The surface this minibinder covered on ribonuclease P and MRP subunit p25 took in one face of a helix, the strands beside it, and some neighbouring loops and short helical stretches. All the structures and outcomes here came from computer predictions, and none was measured in an experiment.

Target sequence: MENFRKVKTSEQGGPSPFPDLQPHVVEMKVKEGSKIRNLMGFAMARMEKEEIRQIVFSGCGRAVTKTITCVEIMKRRLGGLHQVTKLQYRTLVEVWENQGPRSEGPPEHLTVHKNVPSVCILLSKDLVDPNQMGYQAPSPPASLWAERSISPKATKRRLLAPQEED

Starting binder, 86 residues: GEEEEEFKKFLLQALHYIAEDDDEEEIREDLKLHLKVFNSFLSIEEVMEMLKGMYEDNPDDDDIRYVISLAMEILEDFKAEEERNQ

Each variant was built on the best design so far, called the parent, and compared with it. Every change was in the binder.

## Variant 1: K36R

Lys36 sat in the binder's second helix. The starting design had no reliable docked pose, so its contacts were unknown. K36R was a predicted loss for binding. Arginine kept the positive charge, but the pose remained uncertain and offered no explanation.

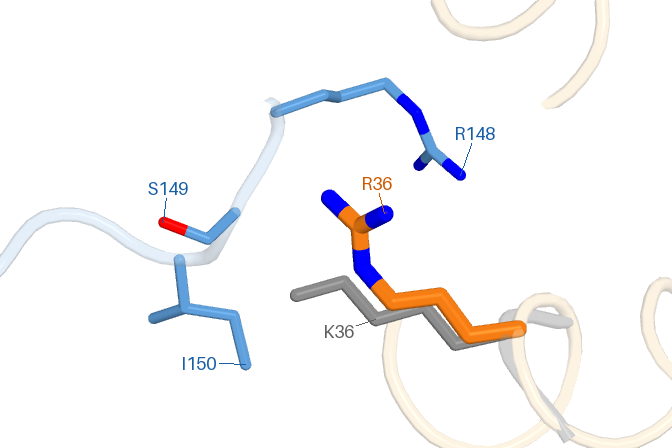
K36R near target Arg148, Ser149 and Ile150, with the old side chain in gray, the new one in orange and target residues in blue. Each close-up shows one of several predicted models, with close polar atoms joined by dashes; the text counts only contacts that most of the models share.

## Variant 2: F38I and K79R

Phe38 in helix 2 and Lys79 in helix 4 also had no assignable contacts. From what the model said, F38I with K79R likely diminished binding. The binder still found no convincing placement, and the effects of the two changes could not be separated.

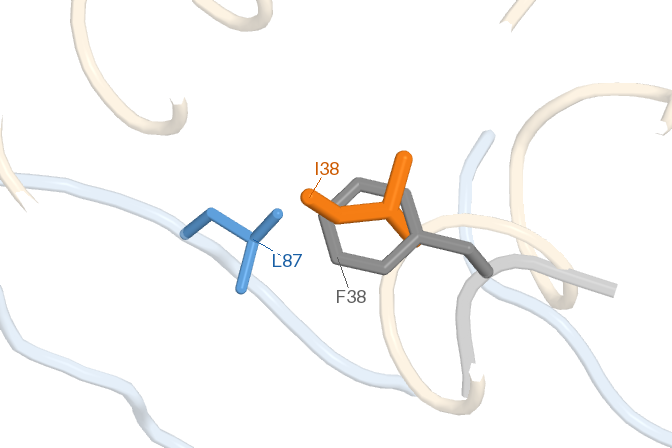
F38I, shown with target Leu87.

## Variant 3: F41L

F41L replaced an aromatic ring in helix 2, its partners still unknown, with a smaller aliphatic side chain. This binder was predicted to bind more weakly than the parent. Lost hydrophobic surface may have mattered, though no dependable pose emerged to show it.

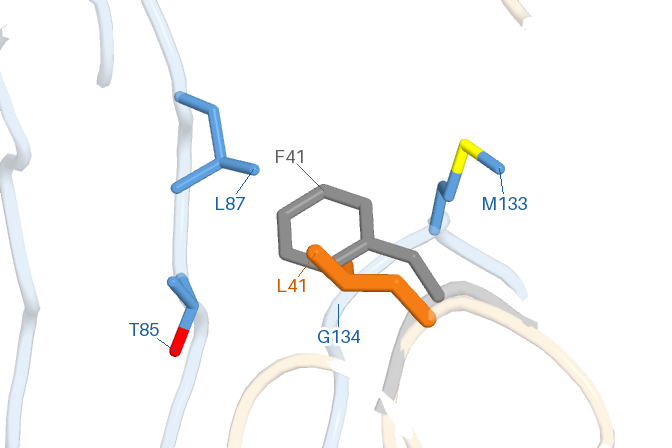
F41L, with the old binder laid onto the new pose, beside target Thr85, Leu87, Met133 and Gly134.

## Variant 4: N39A

Asn39 was a polar residue in helix 2, again without defined contacts. When introduced into this binder, N39A impaired predicted binding. Alanine generally suits helices, but the docking stayed unresolved and the cause was unclear. The starting design remained the parent.

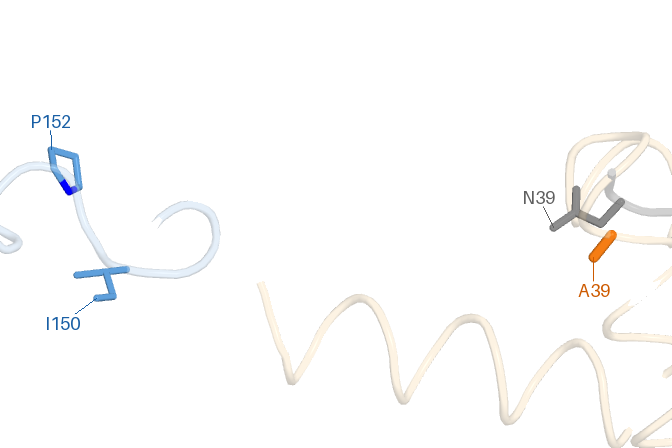
N39A, shown with target Ile150 and Pro152.

## Variant 5: V37L

Val37, another helix 2 residue with no established partners, became leucine. The model's output for V37L was improved binding. The complex now had a credible pose, with Leu37 against target Ile68 and Thr85. One extra carbon probably let it reach the patch where the target's helix met its strands, and leucine also favors helices more than valine does. V37L was carried forward.

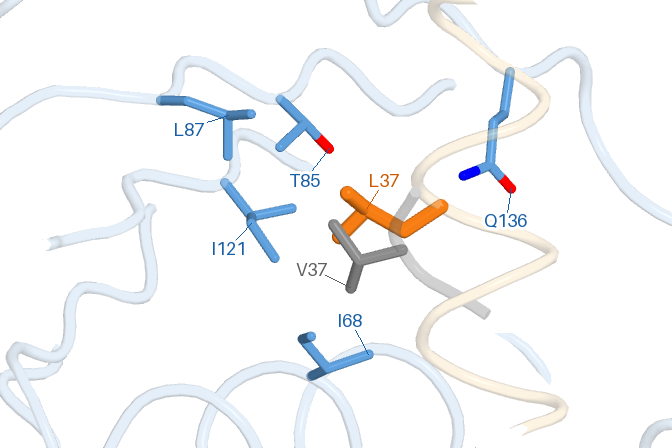
V37L among target Ile68, Thr85, Leu87, Ile121 and Gln136.

## Variant 6: D30H

Asp30 in helix 2 rested against target Thr65. D30H was roughly binding-neutral in the prediction. His30 kept that contact, while the pose shifted and binder Lys36 picked up target Gln136. The rearrangement apparently brought no net benefit, and Asp30 stayed.

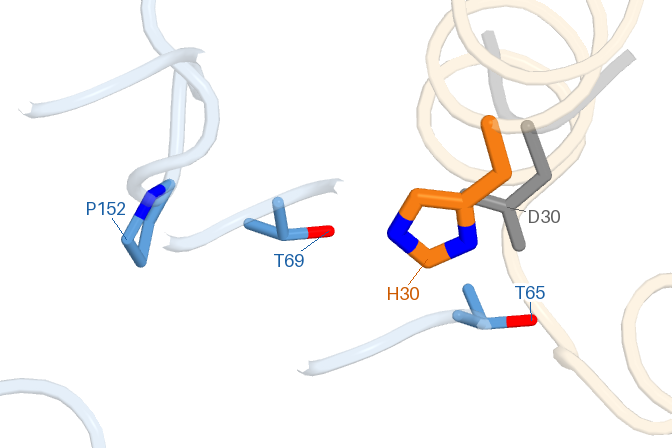
D30H beside target Thr65, Thr69 and Pro152.

## Variant 7: Y17L

Tyr17 in helix 1 lay against target Gly61 and Arg62. Going by the model, Y17L likely weakened binding, and the binder could no longer be placed reliably. A flat ring can lie closely over a glycine and along an arginine side chain, which branched leucine probably could not reproduce. Tyr17 was retained.

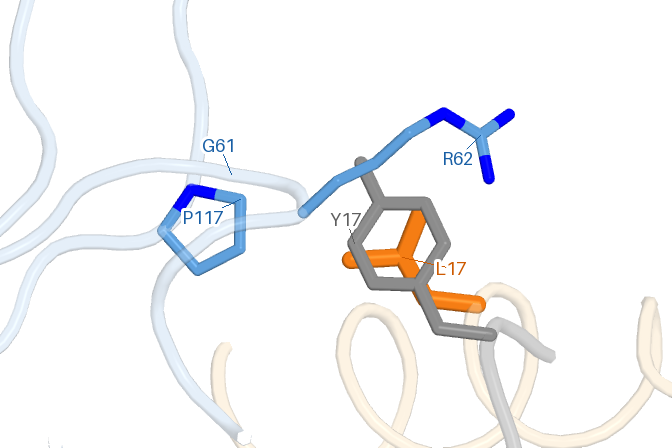
Y17L with target Gly61, Arg62 and Pro117.

## Variant 8: A14N and E29F

Neither Ala14 in helix 1 nor Glu29 in helix 2 made consistent contact with the target. With A14N and E29F, the binder was predicted to bind far more strongly than the parent. Asn14 only grazed target Gly61, Val64 and Pro117, and Phe29 just brushed target Thr69. Elsewhere, binder Phe10 gained packing against target Val119.

Such light contacts hardly explained so large a gain, though the pair may have helped the helices seat better. Neither change was tested alone, so neither could take the credit. Both entered the parent.

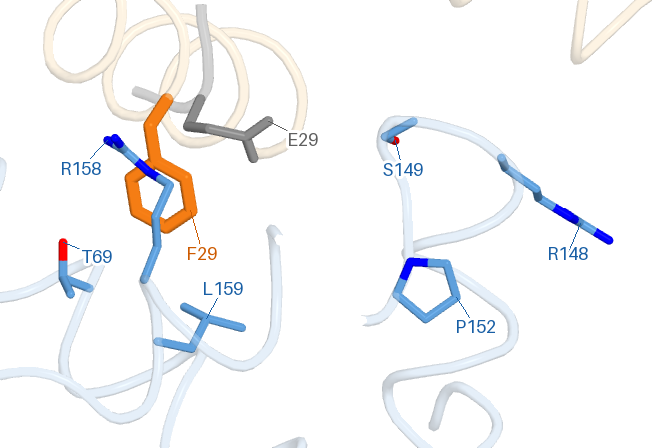
E29F with target Thr69, Arg148, Ser149, Pro152, Arg158 and Leu159.

## Variant 9: F10V

Phe10 in helix 1 touched target Leu87, Tyr89, Pro117, Ser118 and Val119, and made a backbone hydrogen bond to Tyr89. Introducing F10V severely impaired predicted binding. No trustworthy pose survived. Valine was probably too short to cover this largely hydrophobic strand surface, suggesting that the ring was an anchor. The parent kept Phe10.

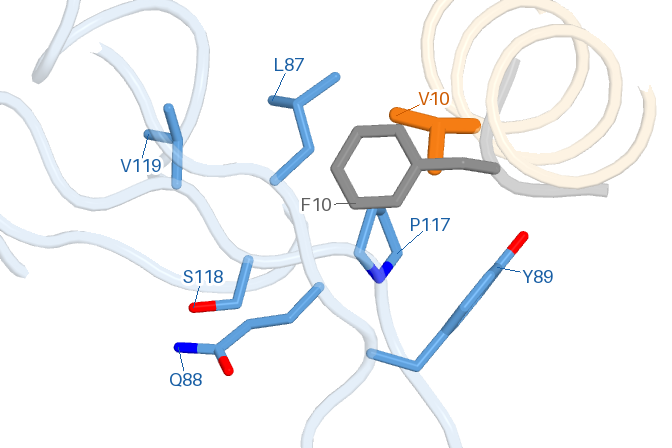
F10V against target Leu87, Gln88, Tyr89, Pro117, Ser118 and Val119.

## Variant 10: H34M

His34 in helix 2 hydrogen-bonded to target Thr65 and packed against target Ile68. For H34M, the model returned improved binding. Met34 gave up the hydrogen bond but kept Ile68, and binder Ile18 now reached target Thr65. A flexible, nonpolar side chain probably fitted beside the isoleucine well enough to outweigh the lost polar contact. This variant became the parent.

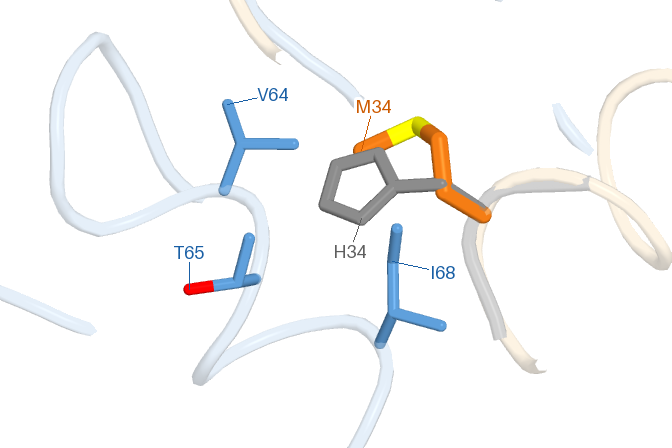
H34M beside target Val64, Thr65 and Ile68.

## Variant 11: D30H

Asp30 still leaned on target Thr65 in the parent, which now also carried Asn14, Phe29 and Met34. Here D30H was a predicted loss for binding. His30 again held Thr65 and binder Phe29 gained target Pro152, but binder Phe10 lost target Val119. The same change had been neutral earlier, so its effect seemed to depend on its surroundings, perhaps because this interface had less room to adjust. It was dropped.

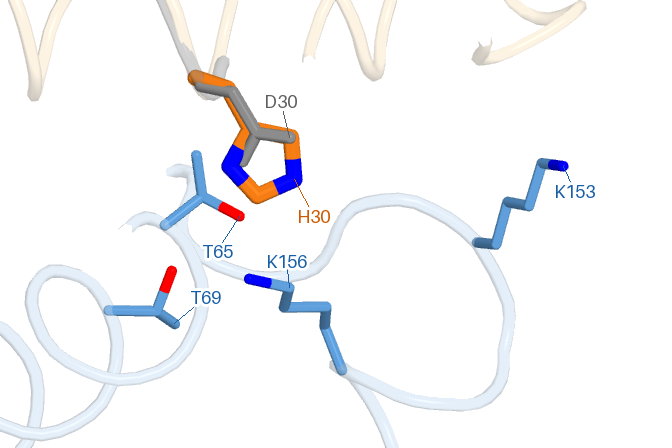
D30H with target Thr65, Thr69, Lys153 and Lys156.

## Variant 12: K36Y and L37Y

In helix 2, Lys36 formed a salt bridge with target Glu72, although it also sat near the like charge of target Lys75. Leu37 packed against target Ile68 and Thr85. According to the model, K36Y with L37Y likely diminished binding by a wide margin.

Tyr36 barely reached target Gln136. Tyr37 contacted target Ile68, Glu72, Gln83 and Ile121, hydrogen-bonding to Glu72 and Gln83, and binder Gln13 gained a hydrogen bond to target Tyr89. However, the salt bridge was gone, binder Phe7 and Phe10 lost target Met133 and Val119 respectively, and binder Ser40 lost its backbone hydrogen bond to target Gly134. The added bulk may have pried the binder off its established contacts, though neither tyrosine could be blamed individually. Both were discarded.

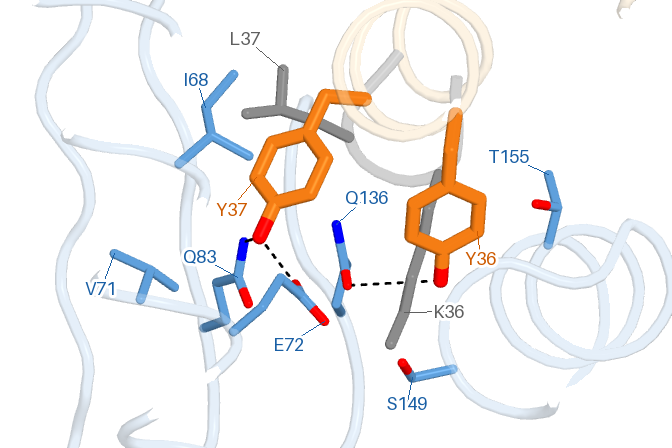
L37Y and K36Y with target Ile68, Val71, Glu72, Gln83, Gln136, Ser149 and Thr155.

## Variant 13: K32R

Lys32 in helix 2 lay against target Ser149. The K32R binder was predicted to bind about as strongly as the parent. Arg32 added a hydrogen bond to that serine, and binder Glu26 formed a salt bridge with target Arg158. These polar contacts may have done little more than replace interactions with water. The parent was unchanged.

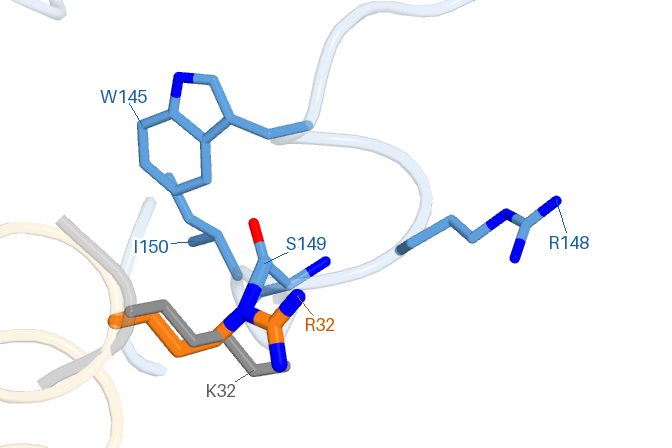
K32R near target Trp145, Arg148, Ser149 and Ile150.

## Variant 14: I18M

Ile18 in helix 1 packed against target Thr65. In this binder, I18M had essentially no effect on predicted binding. Met18 touched Thr65 only lightly, and binder Phe10 lost target Val119. Position 18 seemed to tolerate either nonpolar residue, and losing the Val119 contact was evidently not always costly. Ile18 stayed.

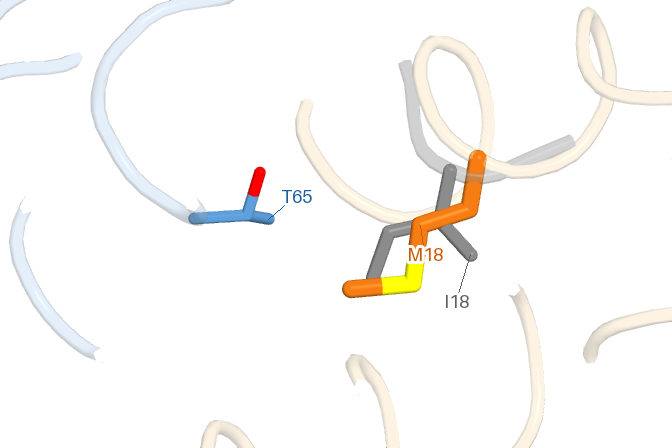
I18M beside target Thr65.

## Variant 15: E25A and F41W

Glu25 in helix 2 skimmed target Ser151 and Pro152, while Phe41 sat against target Thr85, Leu87, Met133 and Gly134. The model's output for E25A with F41W was greatly impaired binding.

Ala25 made no lasting contact, and Trp41 kept the same partners as phenylalanine. Binder Lys36 moved away from target Lys75, but binder Phe10 lost target Val119 and the backbone hydrogen bond between binder Ser40 and target Gly134 disappeared. The larger ring may have pushed that loop away, although a contribution from E25A could not be excluded. Neither change was kept.

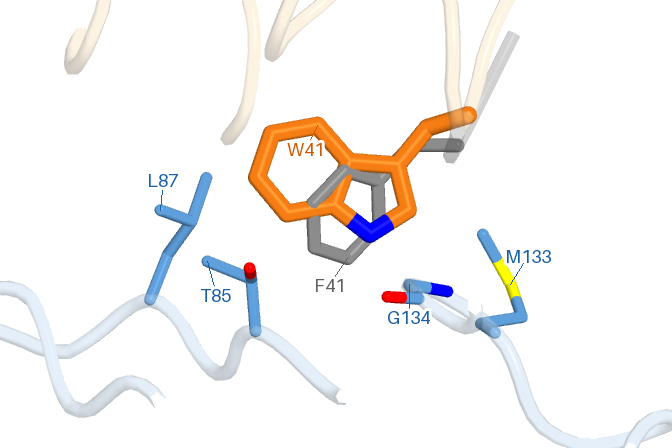
F41W against target Thr85, Leu87, Met133 and Gly134.

## Variant 16: D77E

Asp77 in helix 4 had no persistent contact with the target. D77E was predicted to be about binding-neutral. Glu77 made no contact either, as might be expected from a small, charge-preserving change away from the interface. It was not carried forward.

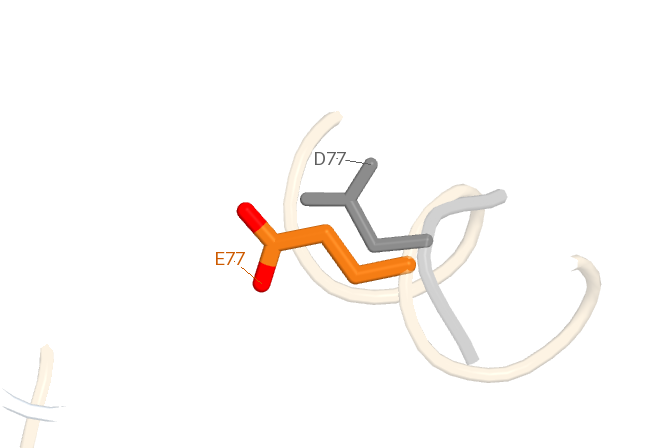
D77E, with no target residue close enough to be drawn.

## The resulting design

The best design overall was variant 10, carrying A14N, E29F, H34M and V37L. Its interface was modelled with confidence, and it was predicted to bind far better than the starting design.

Final sequence: GEEEEEFKKFLLQNLHYIAEDDDEEEIRFDLKLMLKLFNSFLSIEEVMEMLKGMYEDNPDDDDIRYVISLAMEILEDFKAEEERNQ

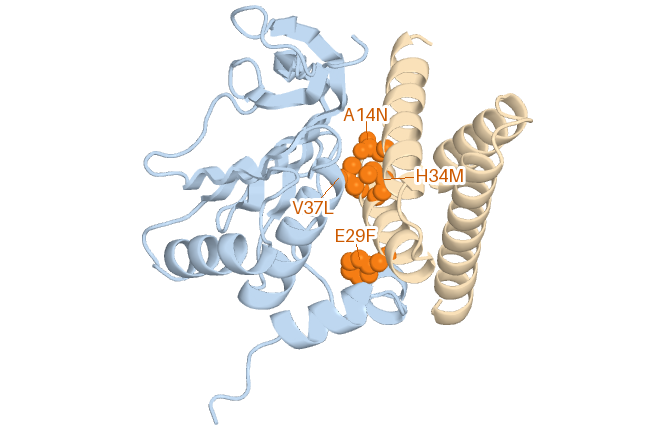
The whole final complex, with the target in pale blue, the binder in pale orange and side chains that differ from the start as orange spheres.

## What the predictions favored

The predictions favored a well-fitted hydrophobic interface built from the binder's first two helices. Helix 1 needed aromatic rings, with Phe10 on the target strands around Leu87, Tyr89 and Pro117, and Tyr17 over target Gly61 and Arg62. In helix 2, medium-sized nonpolar side chains suited target Ile68, with methionine preferred at 34 and leucine at 37. Phe41 covered target Thr85, Leu87 and Met133, and neither variant replacing it did as well. Asn14 and Phe29 were favored as a pair.

Polar contacts completed the modelled interface: binder Lys36 with target Glu72, binder Glu20 with target Arg62, and the backbone of binder Ser40 with target Gly134. Their individual worth was not established.

The predictions argued against shrinking the rings at 10 or 17, placing histidine at 30 in the developed interface, and adding bulk around 36, 37 and 41, although that last warning rested on paired changes. Extra hydrogen bonds did not by themselves improve predicted binding, and both variants that lost the backbone bond to target Gly134 fared much worse.